# Mutating a minibinder against a bacteriophage protein

The target is a bacteriophage protein from Enterobacteriaceae.

Target sequence: MFKLSESQLNRMFKSAPVFVVEGGKSIRAYHEITTTDEQGVMTETEFLFCREGDLKQGDIVIVENQRFKVQYIKRNGDNTSDCFITLAGGAHARYR

Starting binder sequence: SKRGLSMKVFIHLPPSPKSGKSYYMITIWLNADGTIKELNILVPDEERELAEKIIEAVKKAAGAKSGAEAEEIILESLSEEERKRLLVIVAEEQ

Co-folded model of the target and the binder:
């Protein structure tokens, strides 16, 4: 079990870019892009790596002047989270 | 259980000049015996040589007695420019 201390979290994120969350708060996060292979289908996904609790599912975050919705949050068990995002509006990521 | 520390190493890289878009991350879980349990690399191909150097630096920190010692060992294996560029944080298993 690995838990980042408050001091380590502060150091990790103090230089991270700032993103505005609709509702008036700002968070520090690292914007990451990864490629995943699901049953032979390669997809590019984006997430915000941040302190656990900074974002919740459904939050709208402004990234590069565009609105992104937090679709899914993976809690990493170390006091950080990967918050997976997609463009808000007609780009909702619930496909079947 | 107190011989060495099981550790999780986080290394953040700034965006590549070519991509310009996001920060990149390498995460490494070191077992207490110094072997790597898990390696997660989120870097573009143009940073591959740097990523390989970083992984080798982390391997040198195997057997460290604290996260602070591990960070020191990792940073000592990097050039001055790399130290200024990278953020290195080590979480200890509790």

All structures and effects on binding described here come from computation, not from measurement.

1. The first mutant, Ile89Tyr/Ala91Val, alters the binder's fourth strand, where Ile89 rests against target Gln8, Arg11 and Met12, and Ala91 against target Leu4. The pair is predicted to be strongly deleterious, so the starting sequence remains the working design, the one on which further mutations are made and judged. The mutant has no reliable placement on the target. A tyrosine ring may be too bulky to lie against the target helix, although the effects of the two mutations cannot be separated.

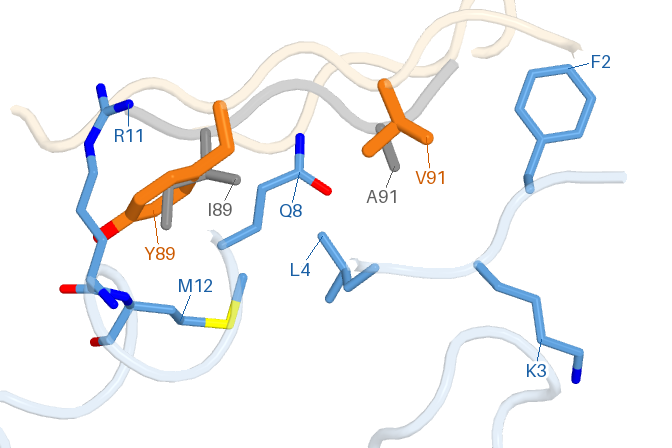
Ile89Tyr/Ala91Val near target Leu4, Gln8, Arg11 and Met12, with old side chains in gray, new ones in orange and target residues in blue. Throughout, dashed lines are the polar contacts of just the one model drawn; the text goes by what most predictions agree on, which may be fewer bonds.

2. Leu87Glu replaces a fourth-strand leucine that contacts target Met12. The predicted effect is deleterious, and leucine stays. How the mutant would sit on the target is uncertain. Leucine and methionine make a natural nonpolar pair, whereas a glutamate here would probably have to shed water from its charge with little in return.

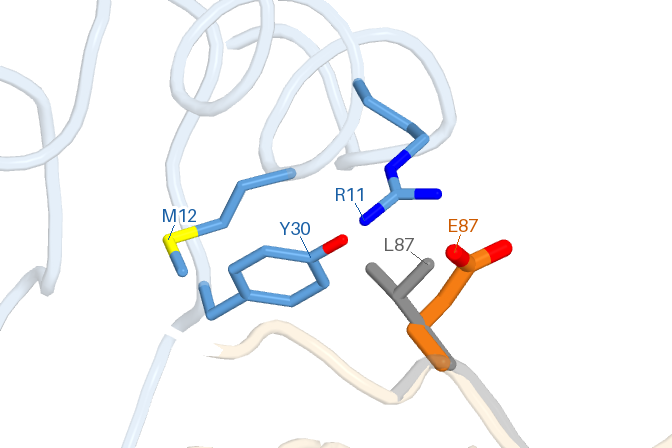
Leu87Glu, superimposed on the working design's pose, with target Arg11, Met12 and Tyr30.

3. In Val90Ala/Ala91Leu, one side chain shrinks and its neighbor grows. Binder Val90 makes a backbone hydrogen bond to target Gln8, and Ala91 touches target Leu4. This combination is predicted to be deleterious and is set aside. No dependable complex emerges. Alanine favors strands less than valine does, and leucine may crowd the space at position 91, so either could be responsible.

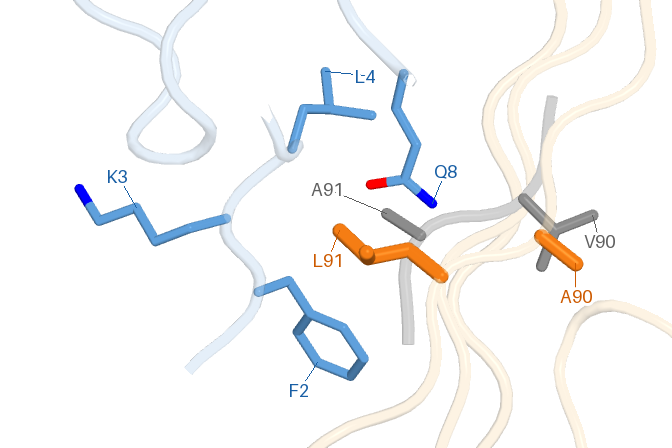
Val90Ala/Ala91Leu beside target Phe2, Lys3, Leu4 and Gln8.

4. His12Ile/Glu93Pro changes two separate sites. His12, in the binder's first strand, lies against target Tyr30 and Phe49, while Glu93, in its C-terminal tail, lies against target Phe2. The mutant is predicted to be beneficial and becomes the working design. Ile12 contacts target Met12 and Tyr30, Pro93 still meets target Phe2, and a salt bridge appears between binder Lys21 and target Glu64. Isoleucine plausibly suits the nonpolar patch better than histidine, and proline may stiffen the tail beside the aromatic ring, but neither can be credited alone.

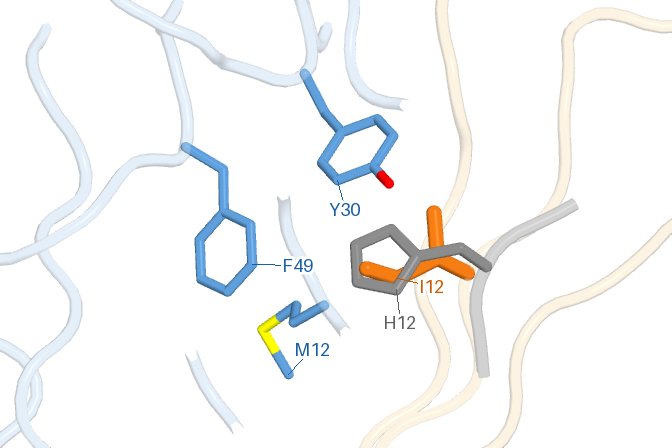
His12Ile among target Met12, Tyr30 and Phe49.

5. Gln94Asn shortens the binder's last residue, which touches target Lys3 and shares a backbone-to-backbone hydrogen bond with target Met1. The change is predicted to be neutral and is not adopted. Asparagine keeps both interactions, probably because a main-chain bond depends little on the length of the side chain.

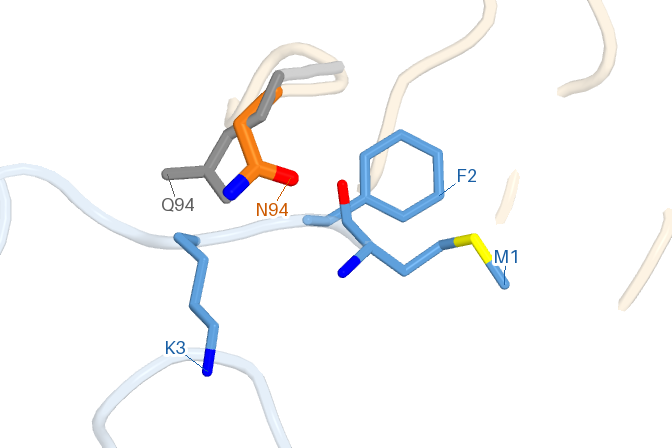
Gln94Asn next to target Met1, Phe2 and Lys3.

6. Leu87Gln/Val88Glu acts on adjacent residues of the fourth strand. Leu87 meets target Met12, and the backbone of Val88 hydrogen-bonds to target Arg11. A strongly deleterious effect is predicted, leaving the working design unchanged. The new contacts cannot be assigned with confidence. Glutamine may weaken the nonpolar contact with methionine, and glutamate may support the strand less well than valine.

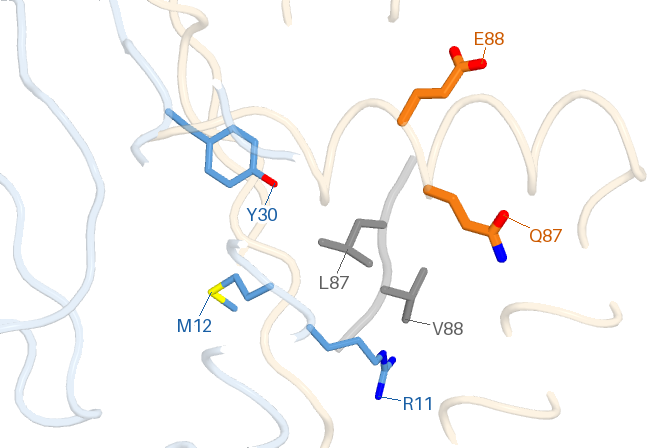
Leu87Gln/Val88Glu, overlaid on the working design's pose, with target Arg11, Met12 and Tyr30.

7. Both residues changed in Glu71Thr/Val88Trp engage target Arg11: Glu71 through a salt bridge from the binder's second helix, and Val88 through its backbone. The mutant is predicted to be strongly deleterious and is discarded. Its position on the target is unresolved. Threonine has no charge with which to pair with arginine, and the large tryptophan could displace the strand, so both links may suffer.

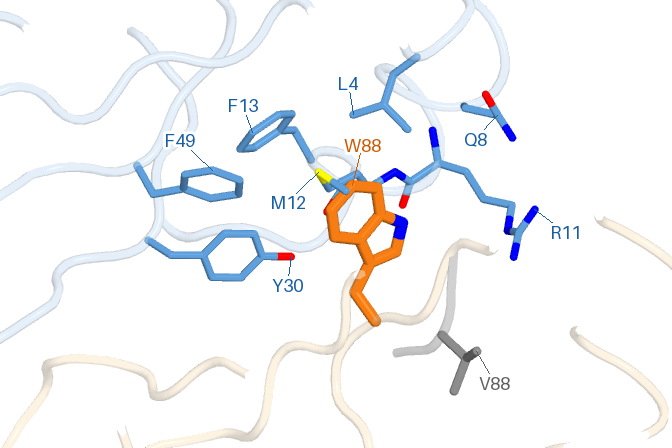
Val88Trp, placed on the working design's pose, with target residues including Gln8, Arg11, Met12 and Phe13.

8. Glu92Asn removes a charge from a tail residue that only grazes target Phe2. It is predicted to be deleterious, so glutamate is retained. Asn92 makes marginal contact with target Met1, Phe2 and Lys3, and the bridge from binder Lys21 to target Glu64 disappears. The local contacts do not explain the decline.

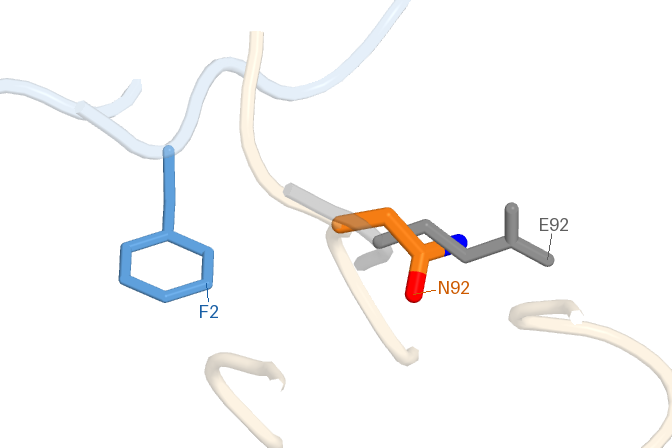
Glu92Asn beside target Phe2.

9. Tyr24Asn/Ala91Gln introduces two amide side chains. Tyr24, in the binder's second strand, brushes target Glu32, and Ala91 sits against target Leu4. Together the mutations are predicted to be strongly deleterious, and neither is kept. There is no trustworthy bound structure to inspect. Glutamine may be too long and polar for the site beside the target leucine, or losing the tyrosine may loosen the binder's own fold.

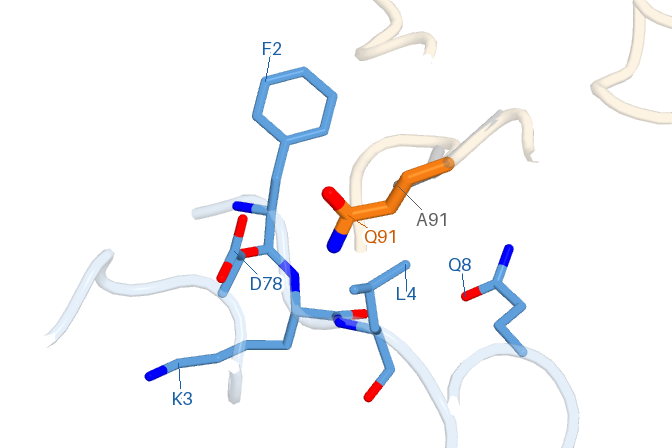
Ala91Gln with target Phe2, Lys3, Leu4, Gln8 and Asp78.

10. Ser6Thr adds a methyl group to a binder loop residue that rests on target Phe2. The prediction is neutral, and the working design keeps serine. Threonine touches the ring more lightly, which suggests that this particular contact contributes little.

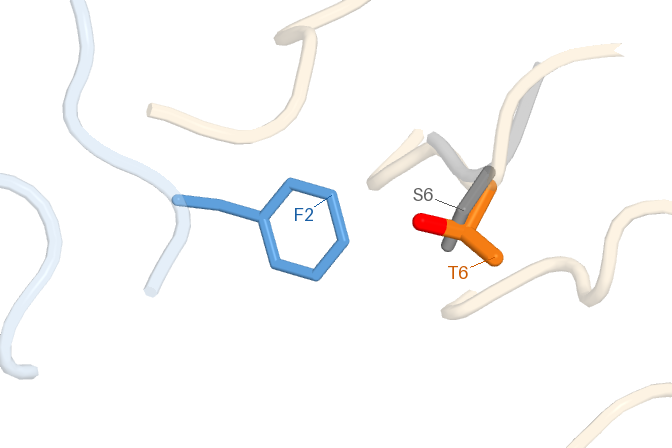
Ser6Thr alongside target Phe2.

11. Met7Ala truncates a first-strand residue in faint contact with target Phe2. The mutation is predicted to be deleterious and is dropped. Alanine retains the faint contact, while binder Lys21 loses its bridge to target Glu64. Since little changes locally at the interface, methionine may matter more for packing within the binder.

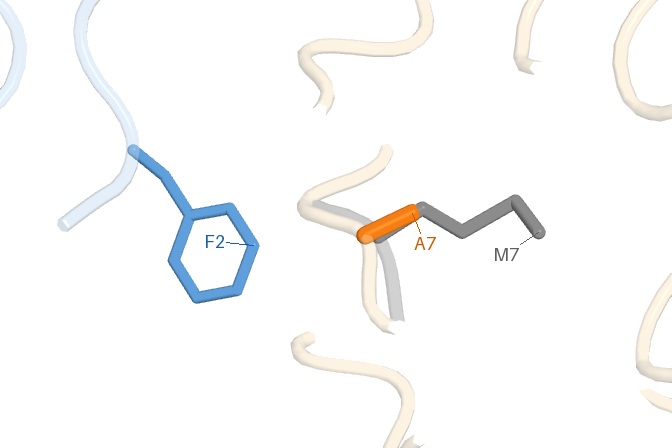
Met7Ala near target Phe2.

12. Ile12Met puts a flexible, unbranched side chain where binder Ile12 meets target Met12 and Tyr30. This exchange is predicted to be neutral, and isoleucine remains. The new methionine reaches the same two target residues, so the site appears to accept nonpolar side chains of different shapes.

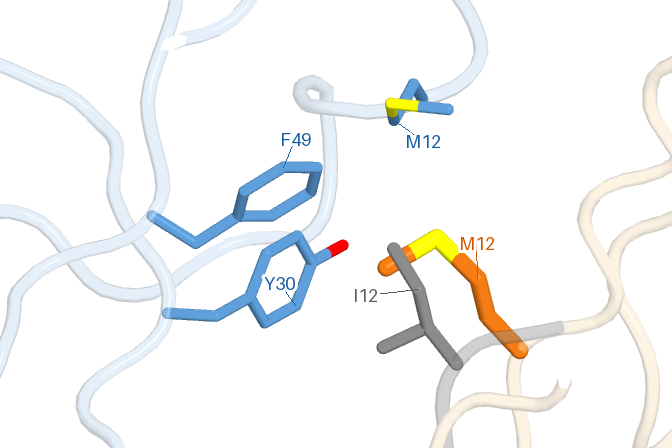
Binder Ile12Met facing target Met12, Tyr30 and Phe49.

13. Ile12Lys replaces the same isoleucine, again at its contact with target Met12 and Tyr30. Here the predicted effect is strongly deleterious, and the mutant is rejected. It cannot be placed on the target with any certainty. Lysine resembles methionine in being long and flexible, so the likely difficulty is its charge, which is costly to bury in a largely nonpolar patch.

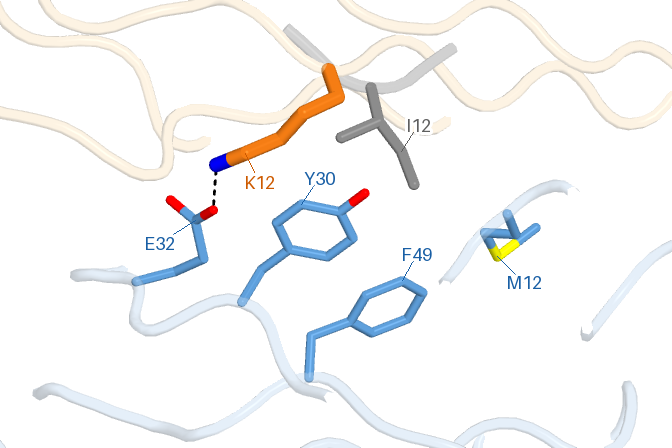
Ile12Lys with target Met12, Tyr30, Glu32 and Phe49.

14. Tyr24Arg/Val88Glu places a positive charge where binder Tyr24 skims target Glu32, and a negative one where the Val88 backbone bonds to target Arg11. The pair is predicted to be strongly deleterious and goes no further. No convincing bound arrangement is found, even though each new charge is opposite to that of a nearby target residue. Any attraction may be outweighed by the loss of side chains that support the binder's sheet.

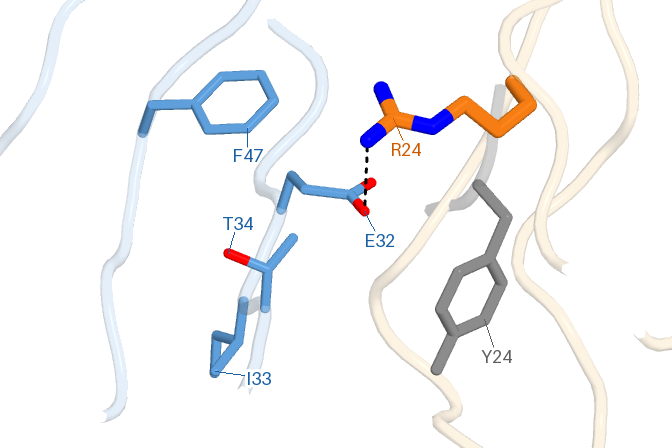
Tyr24Arg near target Glu32, Ile33, Thr34 and Phe47.

15. Glu92Asp/Gln94Leu alters the tail, where Glu92 lightly touches target Phe2 and Gln94 contacts target Lys3 while bonding to the backbone of target Met1. Predicted to be deleterious, the mutant is not carried forward. Leu94 preserves both interactions, Asp92 grazes the first three target residues, and the bridge between binder Lys21 and target Glu64 is lost. These contacts offer no clear cause, although mutant 8 also fared worse on replacing Glu92.

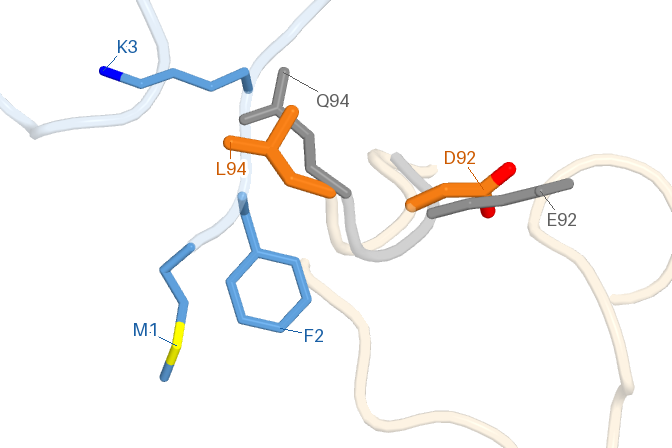
Glu92Asp/Gln94Leu beside target Met1, Phe2 and Lys3.

16. Met25Gln/Val88Thr makes two side chains more polar with little change in size. Met25, in the binder's second strand, lies on target Phe49, and Val88 supplies the backbone bond to target Arg11. The outcome is predicted to be strongly deleterious, so both original residues stay. The modelled complex is too uncertain to show new contacts. Because shape is roughly conserved, lost hydrophobicity at one or both sites is a reasonable explanation.

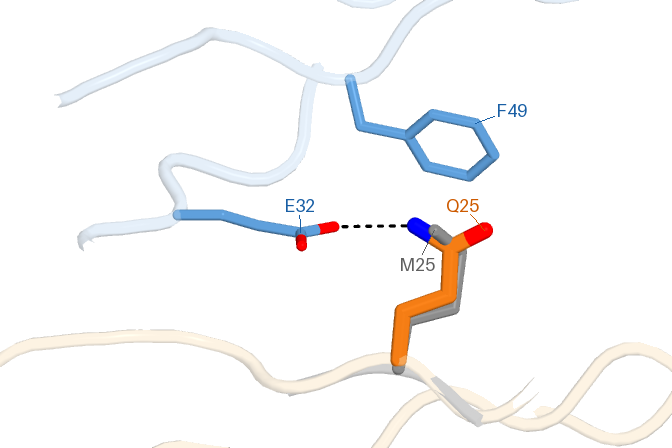
Met25Gln with target Glu32 and Phe49.

17. Ser22Arg lengthens a binder loop residue that just reaches target His31 and Ile33. The mutation is predicted to be beneficial and enters the working design. Arg22 now lies against target Ile33, probably using the nonpolar stem of its side chain to cover surface that serine cannot. The bridge from binder Lys21 to target Glu64 is lost here too, so its absence is a doubtful explanation for the earlier declines.

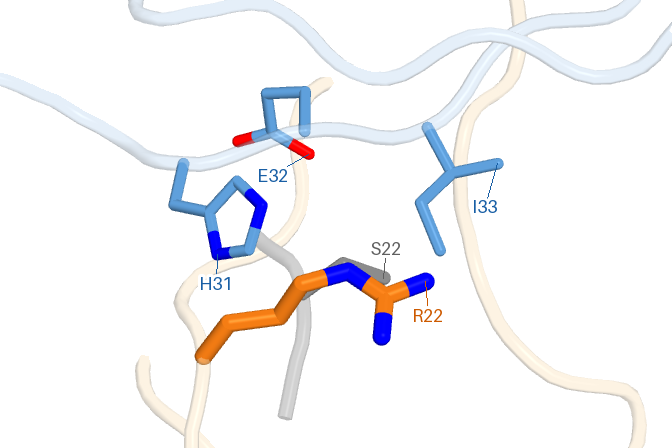
Ser22Arg alongside target His31, Glu32 and Ile33.

18. Ala91Val/Gln94Asn combines two mutations seen before. Binder Ala91 touches target Leu4, while Gln94 contacts target Met1 and Lys3 and shares a main-chain hydrogen bond with the former. A beneficial effect is predicted, and the working design takes both. Val91 spans target Phe2, Lys3 and Leu4. Asn94 keeps the main-chain bond and the contact with target Lys3, and adds a hydrogen bond to that lysine's backbone. Gln94Asn alone was neutral, which points toward better filling by valine, but that comparison predates Arg22 and the new bond may also help. The result further suggests that Ile89Tyr was the liability in mutant 1.

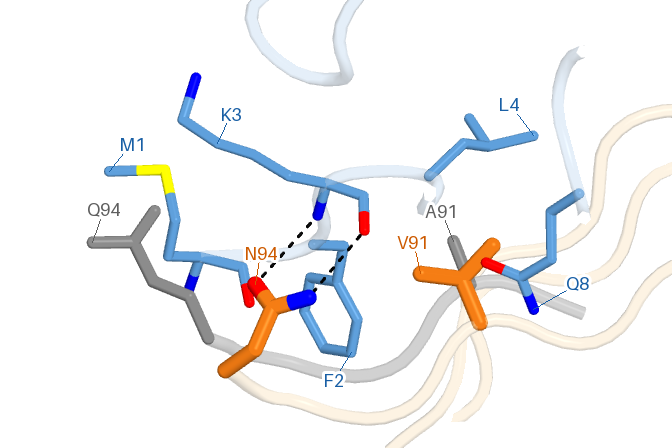
Ala91Val/Gln94Asn with target Met1, Phe2, Lys3, Leu4 and Gln8.

19. Met7Val/Arg22Ser changes the first-strand methionine that brushes target Phe2 and restores serine where binder Arg22 now contacts target His31 and Ile33. This mutant is predicted to be strongly deleterious, and the working design stands. No binding mode is well defined. Both mutations may contribute, since serine was already less favorable than arginine at position 22 and replacing Met7 with alanine was unfavorable by itself.

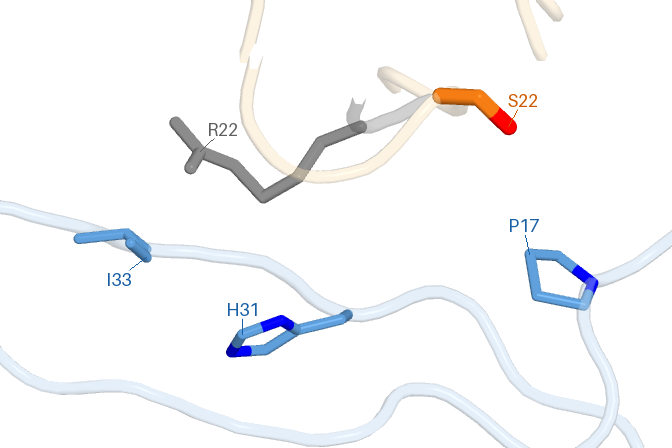
Arg22Ser, superimposed on the working design's pose, with target Pro17, His31 and Ile33.

The best design overall is mutant 18, which carries His12Ile/Ser22Arg/Ala91Val/Glu93Pro/Gln94Asn. It is predicted to be a large improvement on the start, and its interface is modelled with confidence.

Final binder sequence: SKRGLSMKVFIILPPSPKSGKRYYMITIWLNADGTIKELNILVPDEERELAEKIIEAVKKAAGAKSGAEAEEIILESLSEEERKRLLVIVVEPN

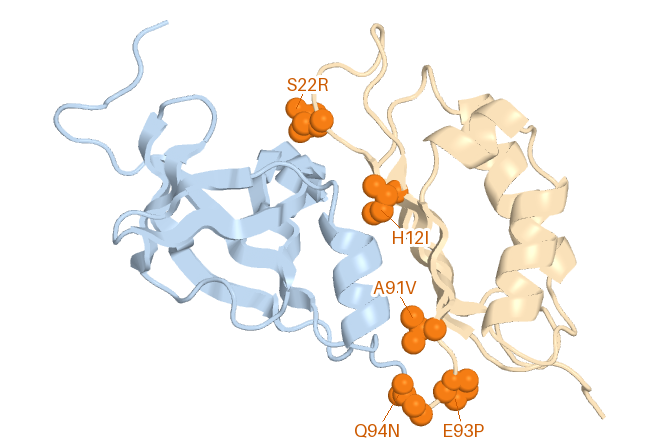
The final complex, with the target in pale blue, the binder in pale orange and side chains that differ from the start as orange spheres.

Against this target, the predictions favor a binder that covers target Leu4, Met12, Tyr30 and Phe49 with nonpolar or aromatic side chains. Binder Phe10, Ile12, Tyr23, Met25, Leu87 and Ile89 provide that surface, although Phe10 and Tyr23 were never varied. Position 12 accepts isoleucine or methionine. Around this center, the model retains salt bridges from binder Lys8 to target Asp78 and from binder Glu71 to target Arg11, along with backbone hydrogen bonds from binder Val88 and Val90 to target Arg11 and Gln8, respectively.

At the edges, the predictions favor arginine at binder position 22, against target His31 and Ile33, and the combination of Val91, Pro93 and Asn94 along the target's N-terminus. They also favor keeping binder Met7 and Glu92, despite their sparse contacts. They disfavor charge in the nonpolar patch, as with lysine at binder position 12 or glutamate at 87. On the weaker evidence of double mutants, they also argue against tyrosine at 89, side chains longer than valine at 91, and replacing Tyr24, Met25 or Val88.